User: How does a small helical protein grip a surface where acidic side chains, which water solvates well, lie among a tryptophan, a histidine and prolines? That is the problem at this site on the putative mutator protein MutT4 from Lactobacillaceae.

The target: MATGYIGDIRRLVGHMPLILNTAGGILLNDKKQVLLNLRTDTHNWSLPGGYMEFGETFAQTCVREYKEDSGVDVEIVRPLKLFDEGIFTYPNGDKVQNVTQLFLVKKVGGGLLSAETDETIELDYFDFDQLPPLLNQQTEDMLAFAKDNV

The starting minibinder, 88 residues long: SKEEQEEYMKRRERELNKLGREIRKNTTDREIRKALDEYGYAVHLELVAIAESDDPNWEERLEEVIEAAKEILREMLEEVLREKEEEQ

Computed backbone of the complex, before any changes:
Amino acid sequence: MATGYIGDIRRLVGHMPLILNTAGGILLNDKKQVLLNLRTDTHNWSLPGGYMEFGETFAQTCVREYKEDSGVDVEIVRPLKLFDEGIFTYPNGDKVQNVTQLFLVKKVGGGLLSAETDETIELDYFDFDQLPPLLNQQTEDMLAFAKDNV
Amino acid sequence: SKEEQEEYMKRRERELNKLGREIRKNTTDREIRKALDEYGYAVHLELVAIAESDDPNWEERLEEVIEAAKEILREMLEEVLREKEEEQ
């Protein structure tokens, strides 16, 4: 079960569908490969990012979640696009519509996590034309957009 | 409970994840990495299906999948390490 703001809301509303804000970031290495994280909950690859907490901007969410998911400290280079059509059903049947702001980011510190955490199994860079199994359609759409716009 | 089954599944799956990380760390071969990613995902889906089922033998079934996957991943790791040694 989620903790913090989202956990509090879910406890109050039960299984009612939610509309939640998220942010994710495109980080490229020198070979223009994108950083993805293998998620503990779904065992498929996604962009580092996650849900907005109360009081945060999308940019703050992206930076915080990037550190949590990857160990990397990032700065926002620029916003890329807002994606608002993602509807997801979790294993327990809960439905969420994710409104996701995608950013281009750059590394300013930290380093890739070397061991599994509560959220991330592994991190790797991928060519845009050789992507692994991805988390969901919104992730596919974001990576397709990024390929043509970064 | 289903929550306890999910936690058990996740704990057991971590052993597979460790093997996967070792394989990826020891190869740059794109076909091997693609196979690893696809296999890992397929195994996860099977584990989830077992953990969410009402099968009273869910734990035994889950362990059978875990042990089979370990064998396959260990064979993959051995091949990757052998190839790395041959490349100098």

Expert: It has to pair charges while covering rings. On binder helix 1, R14, N17, R21 and R24 face a patch that includes target E116, E122 and D124. On helix 2, R30 and R33 pair with target aspartates, while D37, Y41 and H44 cover the region around target H43, W45, P132 and P133. All structures and binding changes here are computed, not measured.

User: Call the best design so far the template. Judge binder mutant G20→E: does predicted binding drop?

Expert: Yes, it drops. G20, on helix 1, has no stable target contact, and the mutant cannot be placed reliably. A charged side chain may fit poorly where glycine has none.

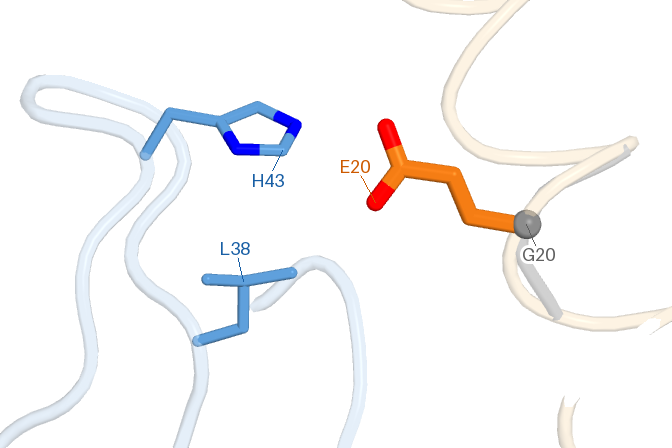
G20→E overlaid on the earlier pose near target L38 and H43, with the old residue gray, the new orange and the target blue. Dashes in these pictures mark polar contacts in a single prediction; the text counts only contacts that most of the models share.

User: Is R24→A with Y41→F expected to bind less well than the template?

Expert: Yes, far less well. Binder R24 lies against target W45 and E122 and forms a salt bridge with D124, while binder Y41 rests on target N44 and P133. Without the guanidinium and the hydroxyl, no dependable pose emerges, though the two losses cannot be separated.

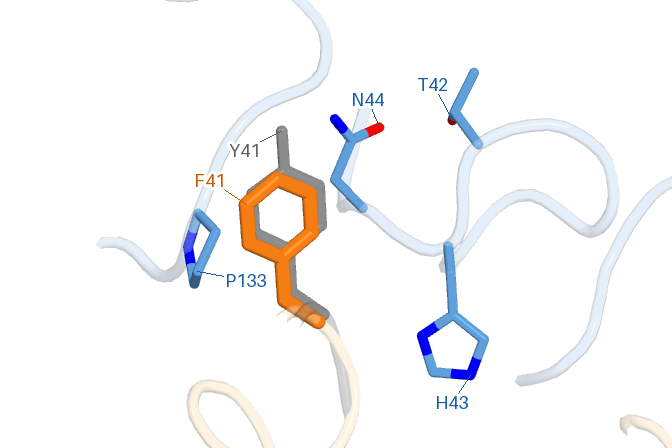
Y41→F on the earlier pose, near target N44 and P133.

User: Categorise R24→N: affinity-enhancing, affinity-reducing or affinity-neutral?

Expert: Strongly affinity-reducing, in the prediction. The complex is uncertain, but a short, neutral asparagine probably cannot both cover target W45 and reach D124.

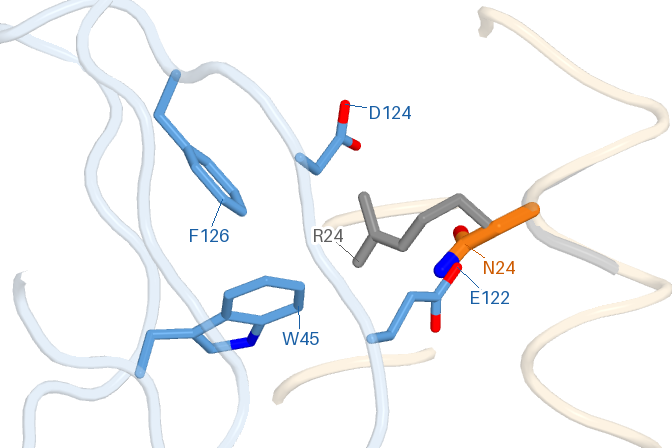
R24→N on the earlier pose, near target W45, E122 and D124.

User: Does R24→Y impair modelled binding?

Expert: Yes, severely. Tyrosine offers a flat surface for target W45 but no positive charge for D124, and no clear arrangement results. Bulk alone seems insufficient here.

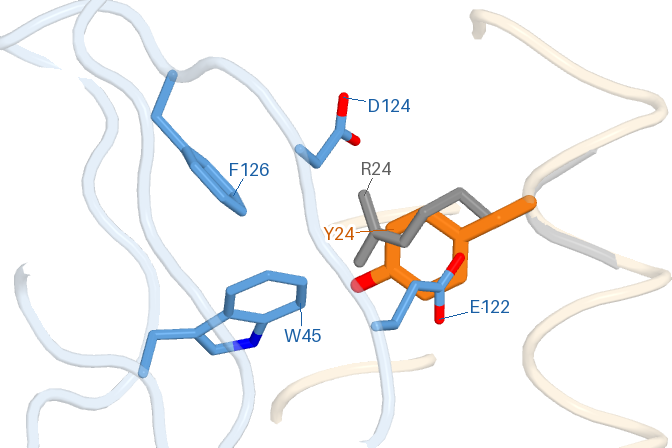
R24→Y on the earlier pose, near target W45, E122 and D124.

User: Judge R21→Q: does computed binding drop?

Expert: Yes, steeply. Binder R21 pairs with target E116 and leans on E122. Glutamine can donate hydrogen bonds but cannot offset those negative charges, which may be why the mutant has no convincing placement.

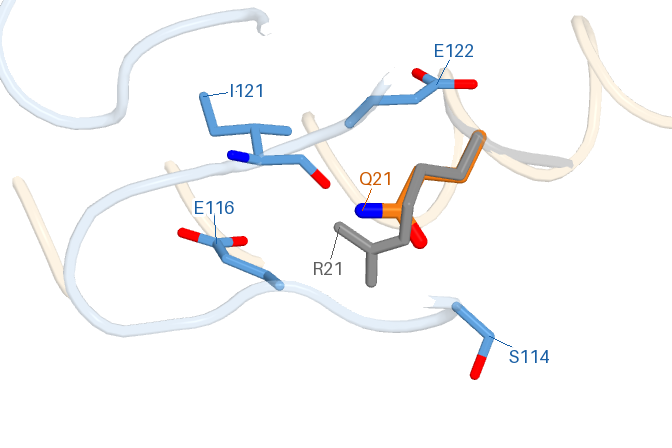
R21→Q on the earlier pose, near target E116 and E122.

User: Is R14→I predicted to bind less well than the template?

Expert: No, it binds better in the model. A salt bridge to target E116 gives way to a glancing touch. Binder R21 also leaves E116, pairing with target E122, contacting A115 and hydrogen bonding to the I121 backbone. That rearrangement might contribute, and the original bridge appears dispensable. I14 enters the template.

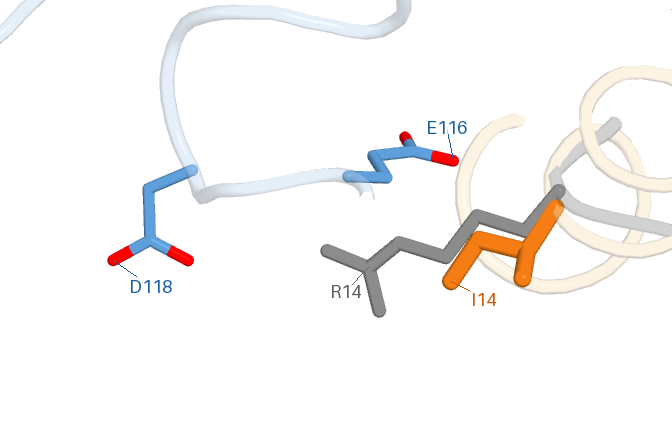
R14→I near target E116 and D118.

User: How would you categorise D37→E with E52→K?

Expert: As sharply reducing predicted affinity. On helix 2, binder D37 sits against target W45 and P132, while binder E52 only grazes target P91. The mutant's position is unresolved, and either the longer acid or the charge reversal could be responsible.

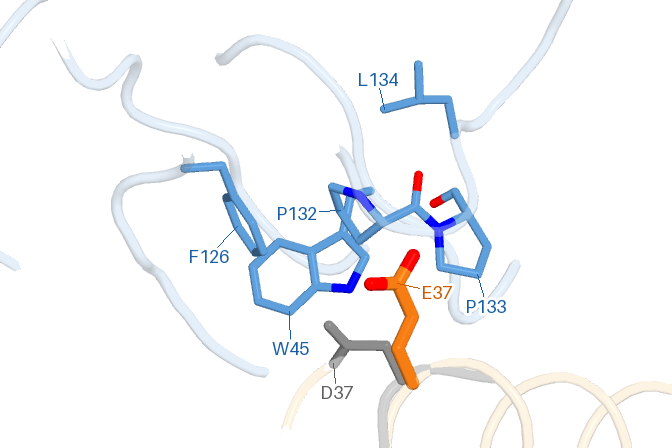
D37→E on the earlier pose, near target W45 and P132.

User: Does K34→V impair predicted binding?

Expert: Yes, greatly, and no reliable complex remains. Binder K34 has no lasting target contact, so contacts do not explain this. Valine's branched side chain may unsettle helix 2.

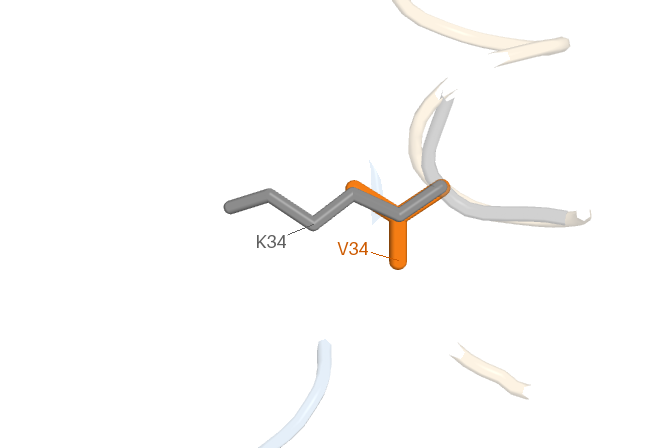
K34→V on the earlier pose, with no target residue close enough to draw.

User: Judge R21→F with E52→D: does modelled binding drop?

Expert: Yes, a long way. Binder R21 pairs with target E122 and hydrogen bonds to the backbone of S114 and I121. Phenylalanine can do neither, a likelier cause than shortening the binder acid beside target P91. Neither replacement is isolated, however, and the pose is doubtful.

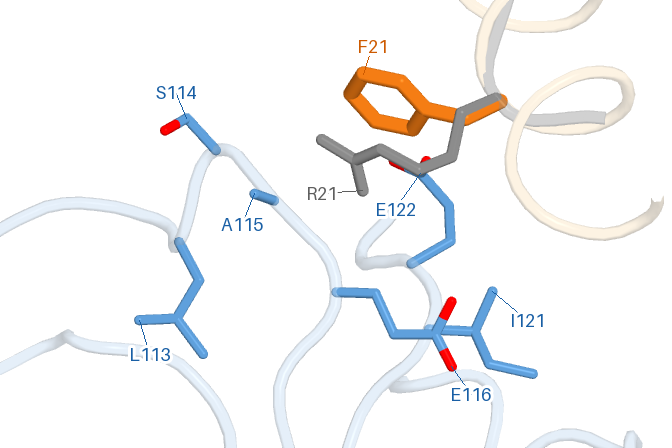
R21→F on the earlier pose, near target S114, I121 and E122.

User: Is I14→E with G40→M expected to bind less well than the template?

Expert: Yes, less well. Binder E14 puts a negative charge beside target E116, and binder R21 moves from target E122 and A115 back to E116. Binder G40 brushes target H43, whereas M40 finds no consistent partner. Repulsion is plausible, but methionine may share the blame.

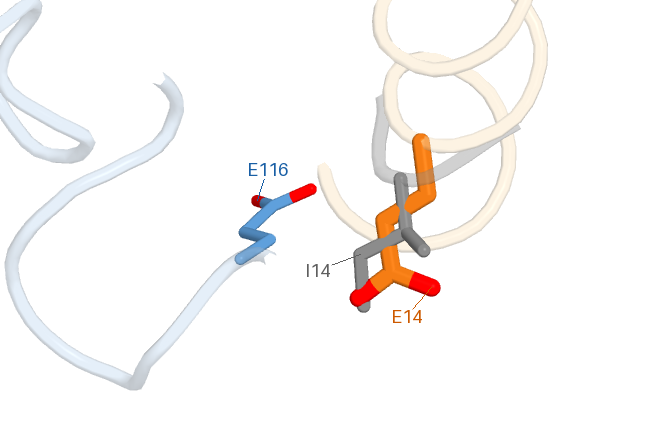
I14→E beside target E116.

User: Categorise R21→E with D37→S by predicted effect.

Expert: Heavily affinity-reducing, with no trustworthy pose. An acid replaces the binder arginine that pairs with target E122, and serine offers less surface to target W45 and P132. Both could hurt.

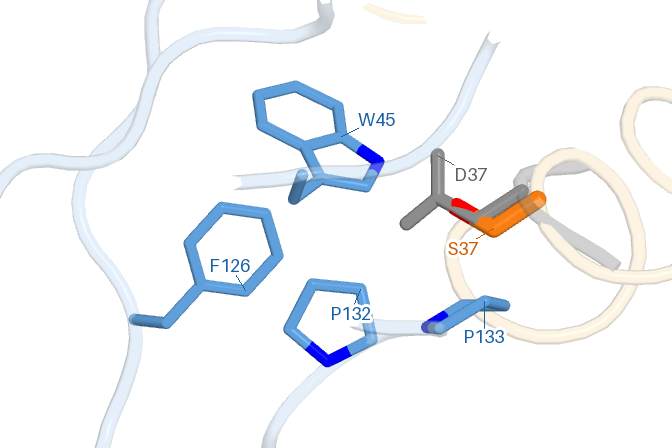
D37→S on the earlier pose, near target W45 and P132.

User: Does H44→R impair computed binding?

Expert: Yes, badly. Binder H44 nestles against target T42 and H43 and hydrogen bonds to the backbone of target D41. The mutant has no well-defined placement, suggesting that a compact ring suits this spot better than a long cation.

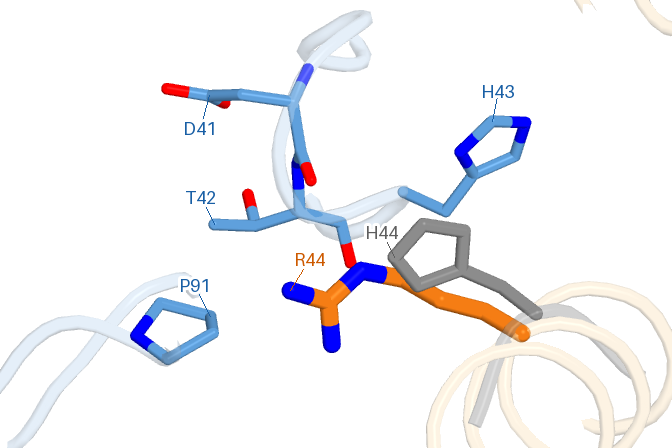
H44→R on the earlier pose, near target D41, T42 and H43.

User: Judge R33→K: does predicted binding drop?

Expert: No, it climbs, and K33 joins the template. Lysine keeps the salt bridge to target D124 with a smaller charged group. Binder R21 trades contacts with target A115, I121 and E122 for a bridge to E116. A similar switch accompanies the weaker E14 and M40 mutant, so the contacts do not clearly explain the gain.

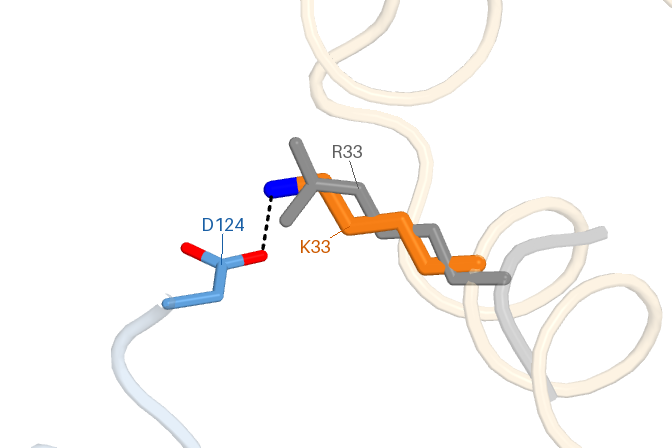
R33→K beside target D124.

User: Is I14→K with R30→N modelled to bind less well than the template?

Expert: No, better, and both replacements are kept. Binder K14 lies against target E116, bringing a complementary charge without a defined salt bridge. Binder N30 only skims target D127 and Q130, giving up arginine's salt bridge and hydrogen bond. Binder E13 also gains contact with target H43. Neither replacement can be credited alone.

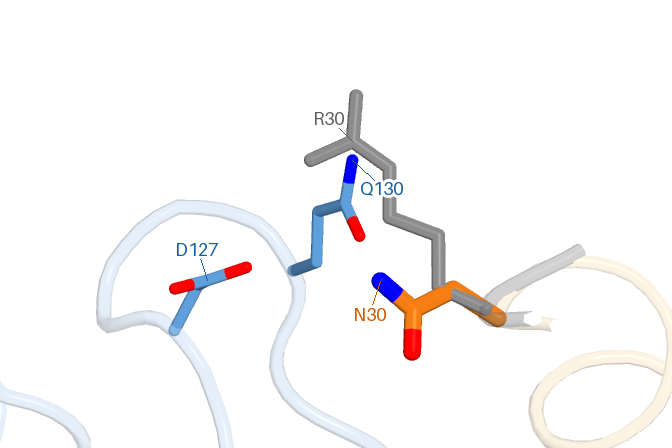
R30→N near target D127 and Q130.

User: Which category fits E31→K with E38→Y?

Expert: Affinity-reducing, by a large predicted margin. On helix 2, binder E31 has no regular target partner, and E38 scarcely reaches target P133. Such sparse contacts do not explain why the pose becomes uncertain.

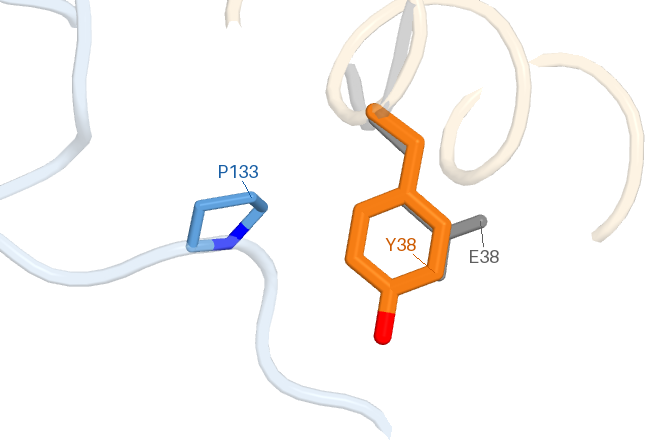
E38→Y on the earlier pose, near target P133.

User: Does E13→Q with E71→A impair predicted binding?

Expert: No, it stays about the same, and the template is unchanged. Binder Q13 rests on target H43 as glutamate does, so that contact seems not to need a charge. Binder position 71, on helix 3, has no sustained target contact either way.

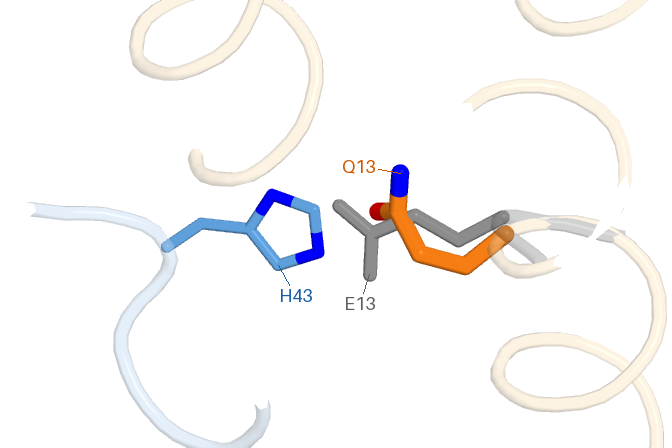
E13→Q beside target H43.

User: Judge D37→S alone: does computed binding drop?

Expert: Yes, sharply. Binder D37 hydrogen bonds to target W45 and lies against W45 and P132. Serine instead bonds to the target H43 backbone, and the binder shifts. Binder K10 gains a bridge to target D118, and binder Y41 meets target D41 and T42. But binder E13 and N17 lose contacts with target H43, and binder R24 leaves target W45. Aspartate apparently keeps the interface in register.

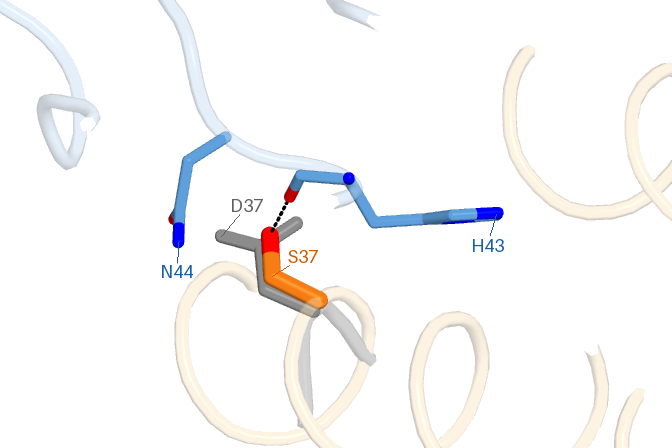
D37→S near target H43 and N44, with the old binder overlaid on the new pose.

User: Is E38→Y alone expected to bind less well than the template?

Expert: Yes, far less well, so it needs no help from E31→K to do harm. The faint contact of binder E38 with target P133 explains little. A bulky ring might crowd that loop, but there is no secure pose to confirm it.

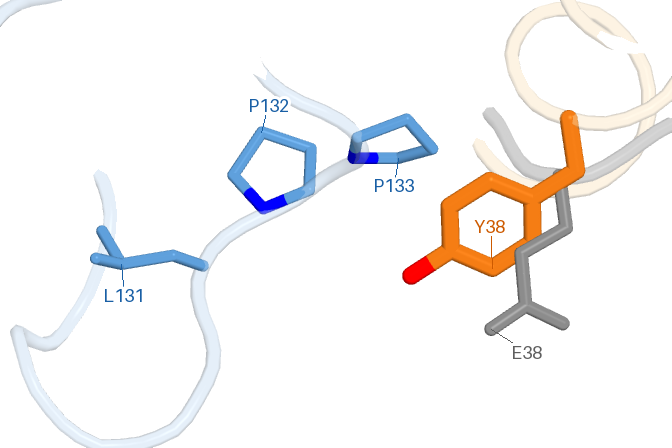
E38→Y near target L131, P132 and P133.

User: Does Y41→E impair modelled binding?

Expert: Yes, drastically. Binder Y41 covers target N44 and P133, and the mutant has no settled placement. Aromatic rings pack well against proline, and a carboxylate probably cannot substitute.

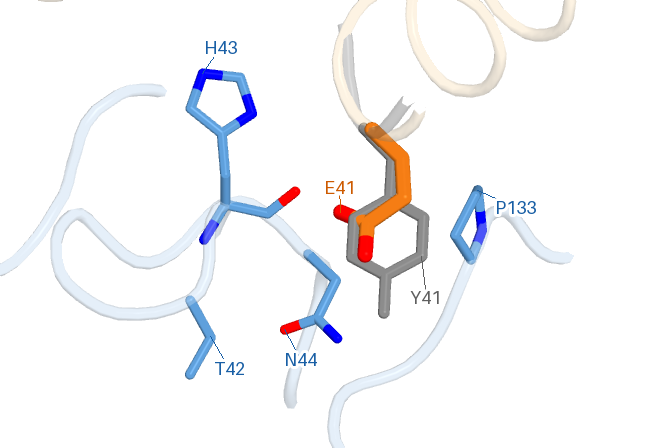
Y41→E on the earlier pose, near target N44 and P133.

User: Which design comes out best, and what does this target want?

Expert: The best carries K14, N30 and K33: SKEEQEEYMKRREKELNKLGREIRKNTTDNEIKKALDEYGYAVHLELVAIAESDDPNWEERLEEVIEAAKEILREMLEEVLREKEEEQ

It is predicted to bind far better than the start, with a confidently modelled interface.

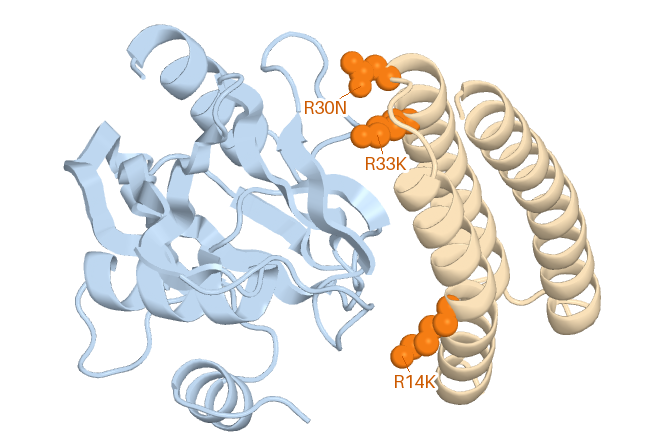
The final complex, with the target pale blue, the binder pale orange and side chains that differ from the start as orange spheres.

The predictions favor arginine at binder positions 21 and 24. In the final model, R21 pairs with target E122 and bonds to the nearby backbone, while R24 covers target W45 and bridges to D124. Binder N17, never varied, hydrogen bonds to target H43 and E116.

On helix 2, they favor lysine at 33 for target D124, aspartate at 37 for target W45, tyrosine at 41 for target P133, and histidine at 44 for target T42 and H43. Binder positions 14 and 30 can give up their salt bridges, with lysine and asparagine favored as a pair.

The predictions argue against removing the positive charge at binder 21 or 24, placing glutamate at 20 or 41 and possibly 14, and using valine at 34, serine at 37, tyrosine at 38 or arginine at 44.